# A nanobody on a MerR-type helix-turn-helix domain: reading an interface swap by swap

Target, the HTH merR-type domain-containing protein from Candidatus Levybacteria: MTNQTLSINNLPDLLTVREVAQILRVSPLTIKRWGKRGKLPAIRINSRGDRRYKKEAVLWLLGIQQRG

Starting binder, a nanobody: QVQLVESGGGVVQTGDSLMLSCTVSGHIDNVLYTGWFRQTPRKQREFVAAINRDGDVTIYGNSVKGRFTVSRDNAKNMVYLRMNSLKPEDTAVYFCAVLEFDDDDDDPYFKWDYWGQGTQVTVSS

Here is the predicted structure of the unmutated complex.
């Protein structure tokens, strides 16, 4: 059995709903609701309205600050 | 209601490796991440690494990426920090901590609420 580990450090600066759901262990519906409430703002990236989330914002929500 | 005990600290030379362990016990149902922070006397506590409860997500601080590896043994409720290529700048007290999540859709929050006593790591030139 392979343990597939997601390292956030290897992800791009903009994350999909599925990636955020895995990181925070909440449903995509909850993540979209948090976007509407301003807790985790979504970025719309095309005419279909696909959502992306800033990795830095997700880390900030987790209480993690990575300053270079 | 979560207890954390670190071990494995010590004095090593530049370039050495060291592995820290954290035993996590108590009421762990709400633990989302277990992680490592470090503290020197003159700086604020710095995030080092974290791994989620299932072990499928890891996060590293920028200063340790590529040198440190966080892992866990779910059967033993233990979390490990393997530190390779140690530098004098890595000298610090290392703390294990847990991030709890209360899944309230209306008012969720994440807090690093429980901390160990710390274990000293000293890296000599």
């Amino acid at each position: 059995m392979t343990n597939q580990t997601l390292s956030i450090n290897n992800l791009p600066d903009l994350l999909t709903v599925r990636e955020v759901a895995q990181i925070l262990r909440v449903s995509p519906l909850t993540i979209k609701r948090w976007g509407k409430r301003g807790k985790l703002p979504a970025i719309r990236i095309n005419s279909r309205g696909d959502r992306r989330y800033k990795k830095e914002a997700v880390l900030w929500l987790l209480g993690i600050q990575q300053r270079g | 209601q979560v207890q954390l005990v670190e071990s494995g600290g010590g004095v090593v030379q530049t370039g050495d490796s060291l592995m820290l362990s954290c035993t996590v016990s108590g009421h762990i149902d709400n633990v989302l991440y277990t992680g490592w922070f470090r503290q020197t006397p003159r700086k604020q506590r710095e995030f080092v690494a974290a791994i989620n409860r299932d072990g499928d997500v890891t996060i590293y601080g920028n200063s340790v990426k590529g040198r440190f590896t966080v892992s866990r043994d779910n059967a033993k409720n233990m979390v490990y920090l393997r530190m390779n290529s140690l530098k004098p700048e890595d000298t610090a007290v290392y703390f294990c901590a847990v991030l709890e999540f209360d899944d309230d859709d209306d008012d969720p929050y994440f807090k690093w609420d429980y901390w160990g006593q710390g274990t000293q790591v000293t890296v000599s030139s």

Every structure and ranking here is a computed prediction; no assay stands behind any of them. Both chains are numbered sequentially as shown, not by an antibody scheme.

## The site

MerR-type domains are best known as DNA-binding modules of transcription regulators. The face used here has three parts. The first is a strip around the target's T5, L6 and I8, met by the binder's CDR2, where D56 and T58 make backbone-to-backbone hydrogen bonds. The second is a greasy patch of the target's L24, W34, L61 and L62, covered by CDR3, chiefly F110. The third is a set of basic residues, R25, R33, R37 and K39, lying near several acidic residues of the binder. Each round below tests swaps against the incumbent, the best design so far.

## Round 1: V57F

V57 sits in CDR2 and packs against the target's L6, I8, Q22 and I23. The swap puts a large aromatic ring in place of a small branched side chain.

The variant ranks about level with the incumbent, so V57 stays. F57 touches the same four target residues, while neighboring D56 loses its hydrogen bond to Q22. The site seems to accept the ring without gaining from it.

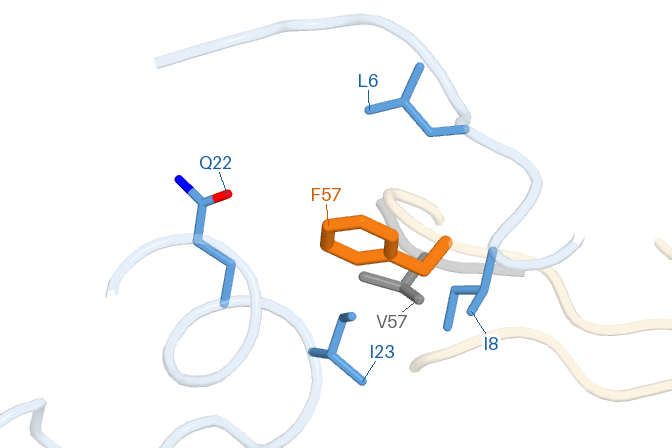
V57F beside the target's L6, I8, Q22 and I23, with the old side chain gray, the new one orange and the target's residues blue. Dashes in these pictures mark polar contacts in a single prediction; the text follows the consensus of the predictions, so the two can differ.

## Round 2: V57I

The same CDR2 position now takes isoleucine, which keeps valine's branched, greasy character and adds one carbon.

This one ranks better and becomes the incumbent. I57 packs on the target's I8 and Q22, and W112 in CDR3 gains contact with G63, yet L32 loses its packing on L24 and R25. The contacts alone don't explain the gain; a slightly fuller aliphatic fit is a reasonable guess.

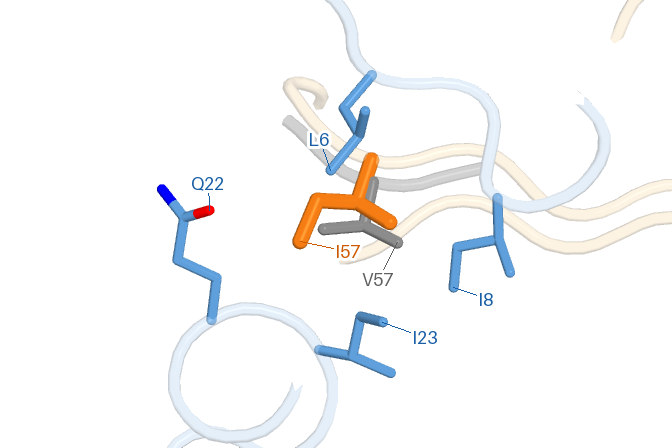
V57I beside the target's L6, I8, Q22 and I23.

## Round 3: L32I/D54A/G55N/P108V

Four swaps arrive together. In the incumbent, L32 in CDR1 lies near the target's L24, while D54 and G55 in CDR2 lie near R25 and T5. P108 in CDR3 makes a backbone hydrogen bond to K39.

The combination is predicted to bind worse, and the incumbent stands. I32 and A54 now pack on R25, N55 reaches the backbone of Q22 with its side chain, and V108 packs on W34 while keeping the K39 bond. Against that, D56 loses its backbone pairing with L6. Removing an acidic group near R25 may also cost something, but the four effects can't be separated.

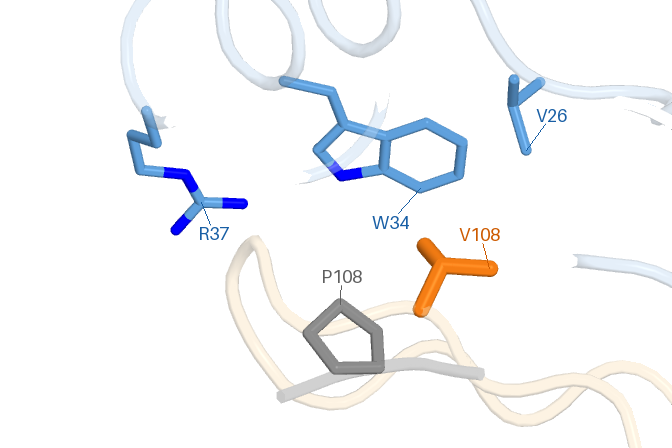
P108V beside the target's V26, W34 and R37.

## Round 4: Y33F/D56E/T58R/F110H

Y33 in CDR1 hydrogen-bonds through its side chain to the backbone of the target's I23 and packs on L62. D56 pairs with L6 backbone to backbone; T58 does so with L6 and I8, and packs on T5. F110 covers L24, W34, L61 and L62.

The result ranks far worse and is set aside. F33 still packs on I23 and L62, but E56 and R58 both lose their backbone pairing. H110 bonds to L61 and no longer packs on the greasy patch. A more polar ring probably suits that patch poorly, though the other swaps may share the blame.

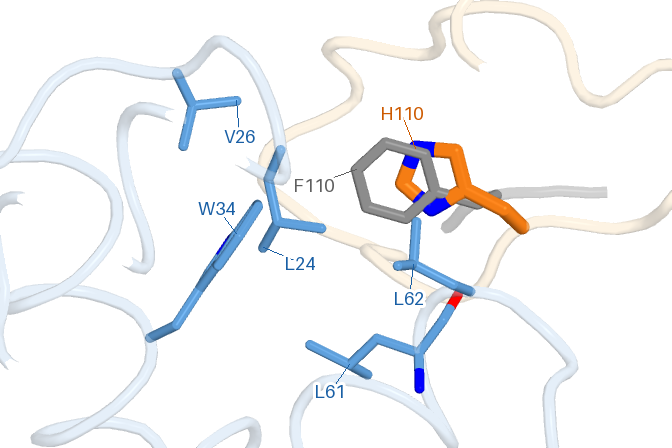
F110H beside the target's L24, V26, W34, L61 and L62.

## Round 5: D56T/I59M/F101L/F110Y

D56 pairs with the target's L6 through its backbone. I59, also in CDR2, packs on I8, L59 and I64. In CDR3, F101 sits close to W34 without firm contact, and F110 covers L24, W34, L61 and L62.

Together these swaps rank better, and the design carrying all four is the new incumbent. T56 keeps the L6 pairing, M59 packs on I8, N9, L59 and Q66, and L101 packs on R25. Y110 stays on L24, W34 and L62 and adds a side-chain hydrogen bond to the backbone of L24. Tyrosine keeps the aromatic ring, which may be why it is tolerated, but no single swap can claim the gain.

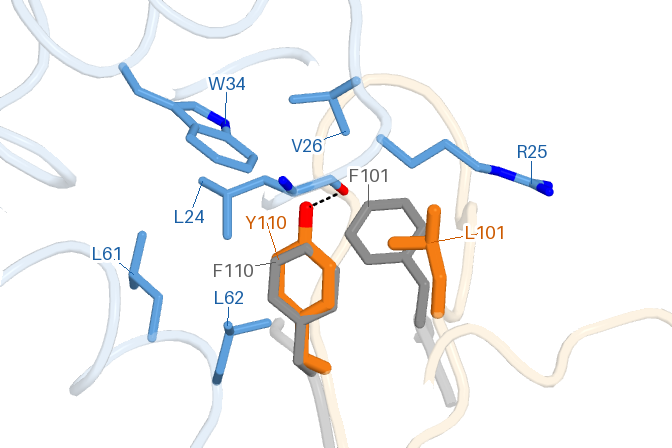
F110Y and F101L beside the target's L24, R25, V26, W34, L61 and L62.

## Round 6: Y33M/T56S/T58Q/L99I

Y33 still bonds to the backbone of the target's I23 and packs on L62. T56 and T58 hold the backbone pairing with L6 and I8, and L99 in CDR3 packs on L62.

This set is computed to be unfavorable, ranking worse than the incumbent. S56, Q58 and I99 all keep their predecessors' contacts, whereas M33 has no steady contact with the target. Methionine has no hydroxyl to replace tyrosine's hydrogen bond, which makes position 33 the likeliest weak point.

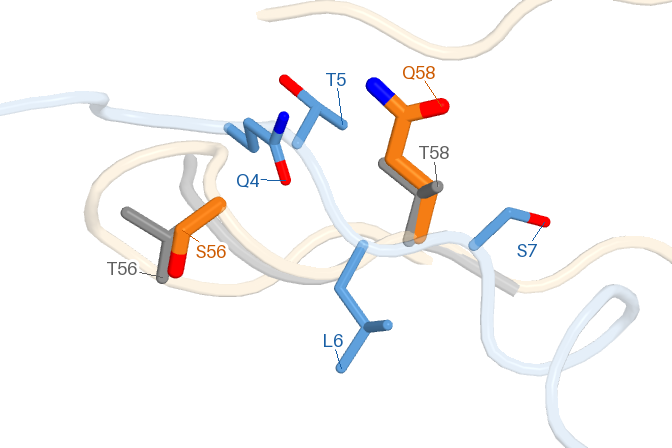
T58Q and T56S beside the target's Q4, T5, L6 and S7.

## Round 7: L32A/I57V/M59I/Y110F

L32 packs on the target's R25, and I57 on L6, I8 and Q22. M59 covers I8, N9, L59 and Q66, and Y110 combines ring packing with its bond to L24.

The variant ranks worse, leaving the incumbent in place. V57, I59 and F110 all stay in contact with the target, though F110 gives up the L24 bond. A32 touches nothing steadily; its side chain is probably too short to replace leucine's packing.

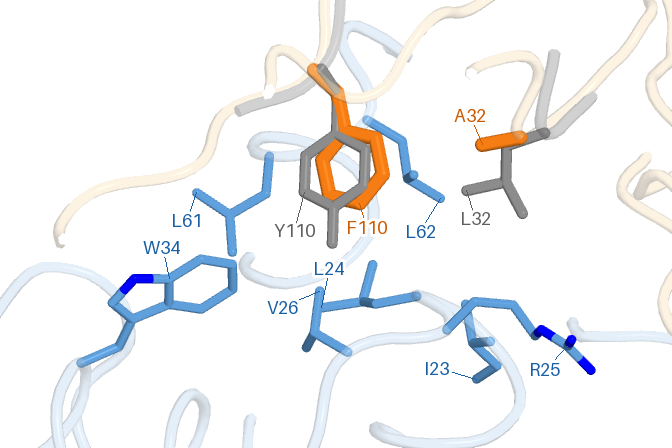
Y110F and L32A beside the target's I23, L24, R25, V26, W34, L61 and L62.

## Round 8: G55Y/L101Y

G55 lies near the target's T5 at the tip of CDR2, and L101 packs on R25. Both positions receive tyrosine.

The pair is predicted to bind far worse, so neither swap is kept. On paper the local contacts improve: Y55 makes a backbone hydrogen bond to T5, and Y101 both bonds to and packs on R25. Elsewhere, N62 loses hydrogen bonds to Q66 and R67. These changes don't account for so large a drop, although added bulk at the glycine may be part of it.

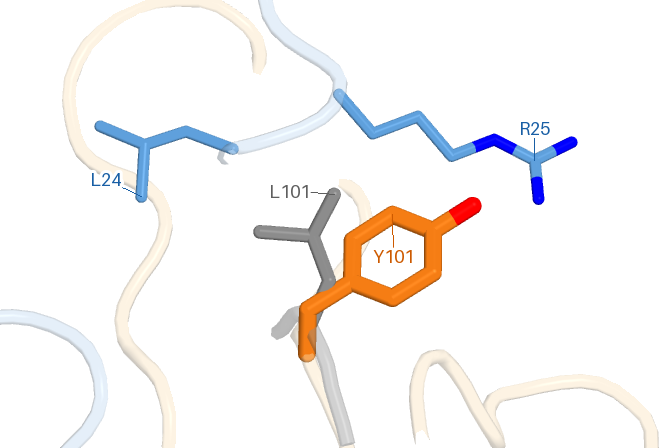
L101Y beside the target's L24 and R25.

## Round 9: Y33F/G55N/D106I/D107Q

Y33 holds its bond to I23, and G55 lies near T5. In CDR3, D106 sits close to the target's R33, and D107 forms salt bridges with R37 and K39.

The set ranks worse, and the incumbent holds. F33 keeps only the packing on L62, N55 gains a backbone bond to T5, and D54 gains a salt bridge with R25. Q107, however, has no steady contact. Glutamine is uncharged and can't replace the salt bridges, a plausible cost among four mixed changes.

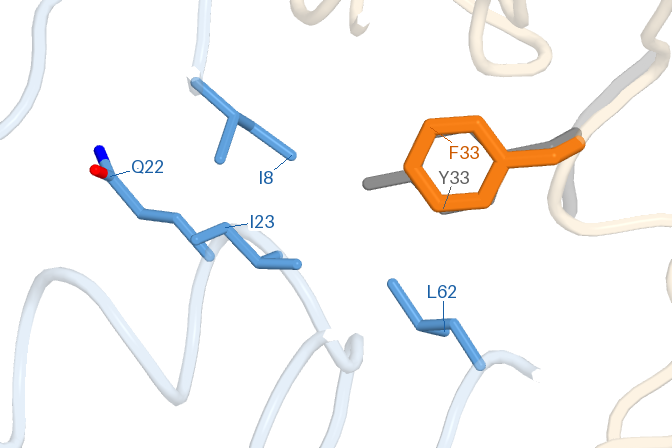
Y33F beside the target's I8, Q22, I23 and L62.

## Round 10: I28T/I57V/M59I/D106G

I28 in CDR1 has no steady contact with the target. I57 packs on L6, I8 and Q22, M59 on I8, N9, L59 and Q66, and D106 lies near R33.

The outcome is a near tie, and the incumbent carries on. V57 touches the same residues as I57, while I59 trades N9 and Q66 for I64. These are exchanges of one greasy side chain for another, which probably explains why so little changes.

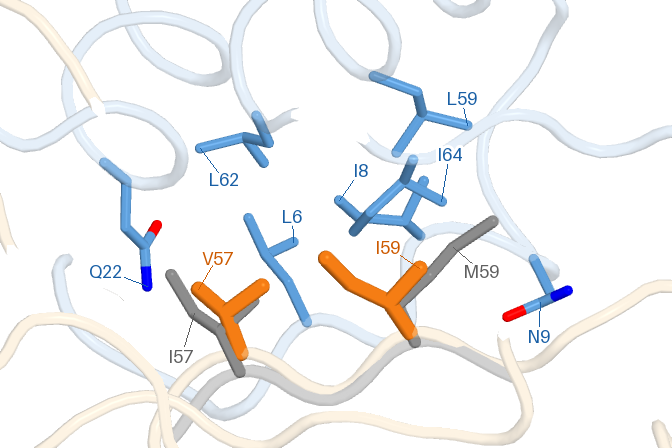
M59I and I57V beside the target's L6, I8, N9, Q22, L59, L62 and I64.

## Round 11: D102L/D113V

Both aspartates belong to CDR3, and neither steadily touches the target. Each gives way to a greasy residue.

The double swap ranks better and becomes the incumbent. L102 and V113 don't touch the target steadily either, so the contacts offer no explanation, and the two can't be told apart.

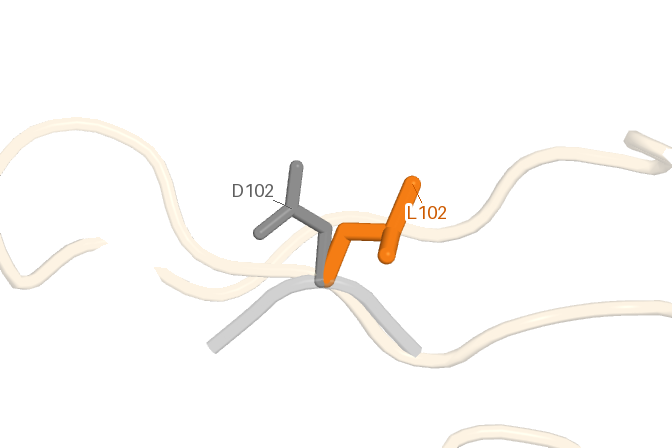
D102L, with no target residue close enough to be drawn.

## Round 12: T56S/L99T

T56 pairs with the target's L6 through its backbone, and L99 packs on L62.

The variant is predicted to bind worse and is dropped. S56 keeps its pairing, and W112 even gains contacts with G63, but T99 merely sits near L62. Threonine is smaller and more polar than leucine, a likely handicap against a greasy partner.

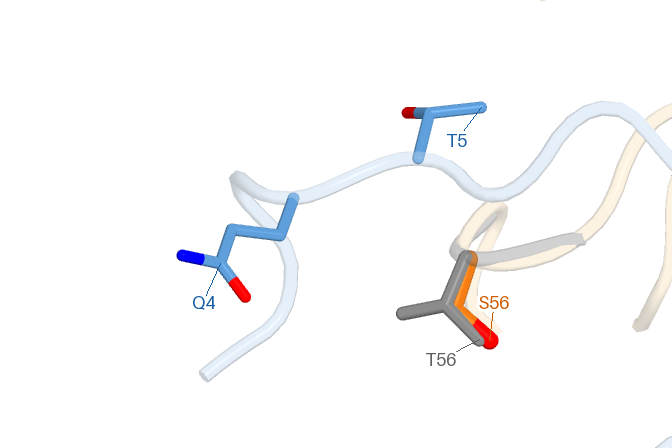
T56S beside the target's Q4 and T5.

## Round 13: G55F/I57T

G55 makes a backbone hydrogen bond to the target's T5, and I57 packs on I8 and Q22.

The pair ranks worse than the incumbent, which remains. F55 keeps the T5 bond and D54 gains a salt bridge with R25, but T57 packs only on I8. Swapping isoleucine for a more polar side chain probably weakens this packing; the phenylalanine may also contribute.

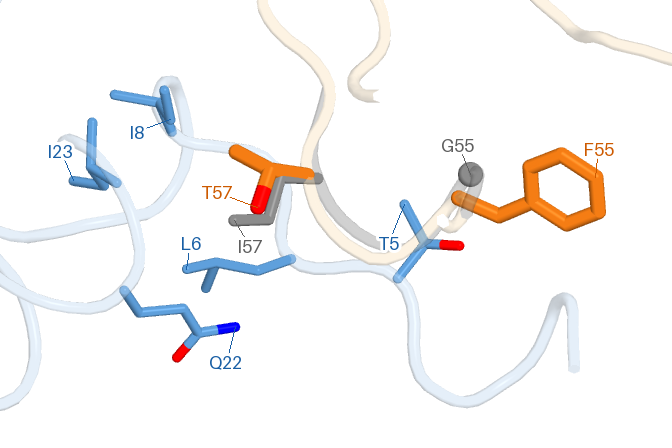
I57T and G55F beside the target's T5, L6, I8, Q22 and I23.

## Round 14: P108S

P108 packs on the target's V26, T30 and W34, and its backbone bonds to K39.

The swap leaves the ranking essentially unchanged, so proline stays. S108 keeps the K39 bond but loses all three packing contacts, as might be expected of a small polar side chain. That packing appears to matter little to the prediction.

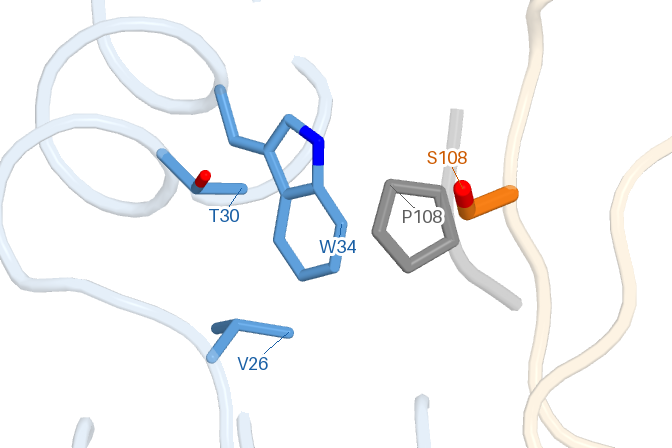
P108S beside the target's V26, T30 and W34.

## Round 15: Y110F

Y110 packs on the target's L24, W34, L61 and L62, and its side chain bonds to the backbone of L24. This swap removes only the hydroxyl.

The two versions rank about the same, and Y110 is retained. F110 keeps all four packing contacts and loses the hydrogen bond. The shared aromatic ring seems to count for more than the hydroxyl.

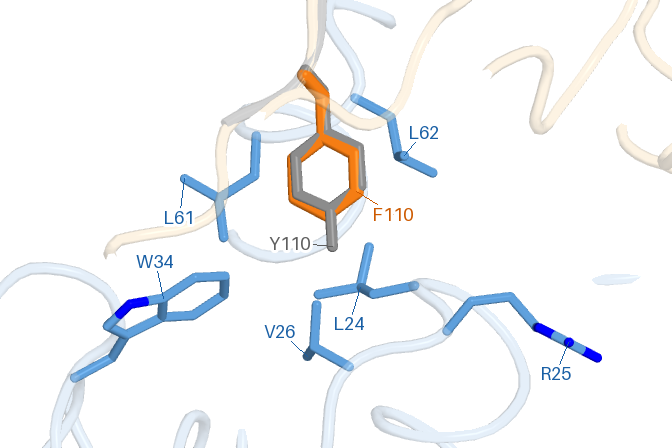
Y110F beside the target's L24, R25, V26, W34, L61 and L62.

## Round 16: Y110L/W112V

Y110 covers the greasy patch as before. W112 packs on the target's I64 and hydrogen-bonds through its side chain to the backbone of L62.

The double swap ranks far worse, and the incumbent survives. The model can't place this variant reliably, so its new contacts can't be read. Losing two large aromatic side chains at once is the likely reason, with no way to divide the damage between them.

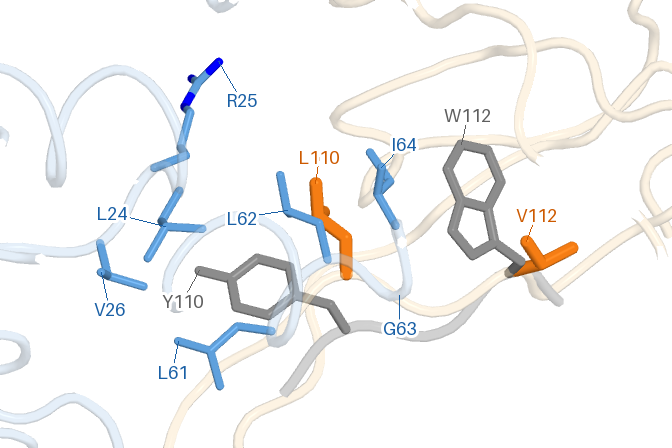
Y110L and W112V, laid onto the earlier design's pose, beside the target's L24, R25, V26, L61, L62, G63 and I64.

## The design that stands

The best design overall is the one from round 11. It carries V57I, D56T, I59M, F101L, F110Y, D102L and D113V, and it ranks far better than the start, with a confidently predicted interface.

Final binder: QVQLVESGGGVVQTGDSLMLSCTVSGHIDNVLYTGWFRQTPRKQREFVAAINRDGTITMYGNSVKGRFTVSRDNAKNMVYLRMNSLKPEDTAVYFCAVLELLDDDDDPYYKWVYWGQGTQVTVSS

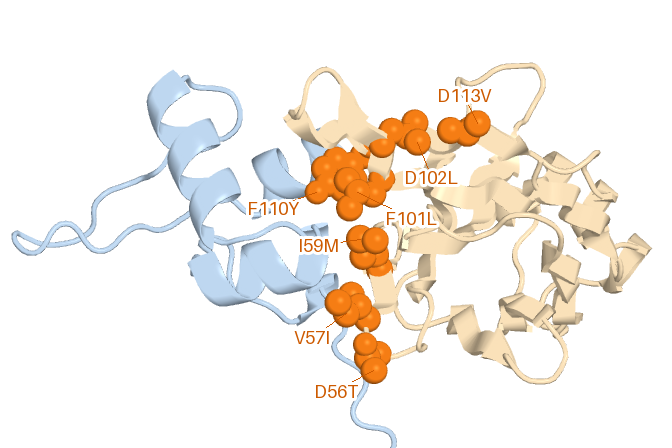
The whole final complex, with the target pale blue, the binder pale orange and the side chains that differ from the start shown as orange spheres.

## What this target wants from a binder

The predictions favor an aromatic residue at 110 against the target's L24, W34, L61 and L62. Tyrosine and phenylalanine are nearly interchangeable there, while histidine and leucine appear only in combinations that fall far behind. Tryptophan at 112 looks worth keeping, though its one replacement came alongside a change at 110.

In CDR2, the backbone pairing of 56 and 58 with L6 and I8 is best preserved. Threonine serves at both positions; the set with glutamate and arginine there loses the pairing and ranks far worse. Position 57 favors a greasy side chain, with isoleucine ahead of valine in the only direct comparison, and 59 accepts isoleucine or methionine. Glycine at 55 is the cautious choice, since asparagine, tyrosine and phenylalanine all occur in losing sets.

Tyrosine at 33, leucine at 32 and 99, and an acid at 107 facing R37 and K39 are also favored, though each rests on swaps made in company. Position 108 is more forgiving, as serine matches proline. What to avoid, then, is polar or shortened side chains against the greasy patch, bulk at 55, and loss of the charge at 107. The gain from 102 and 113 is a reminder that residues away from the target can matter for reasons the contacts don't show.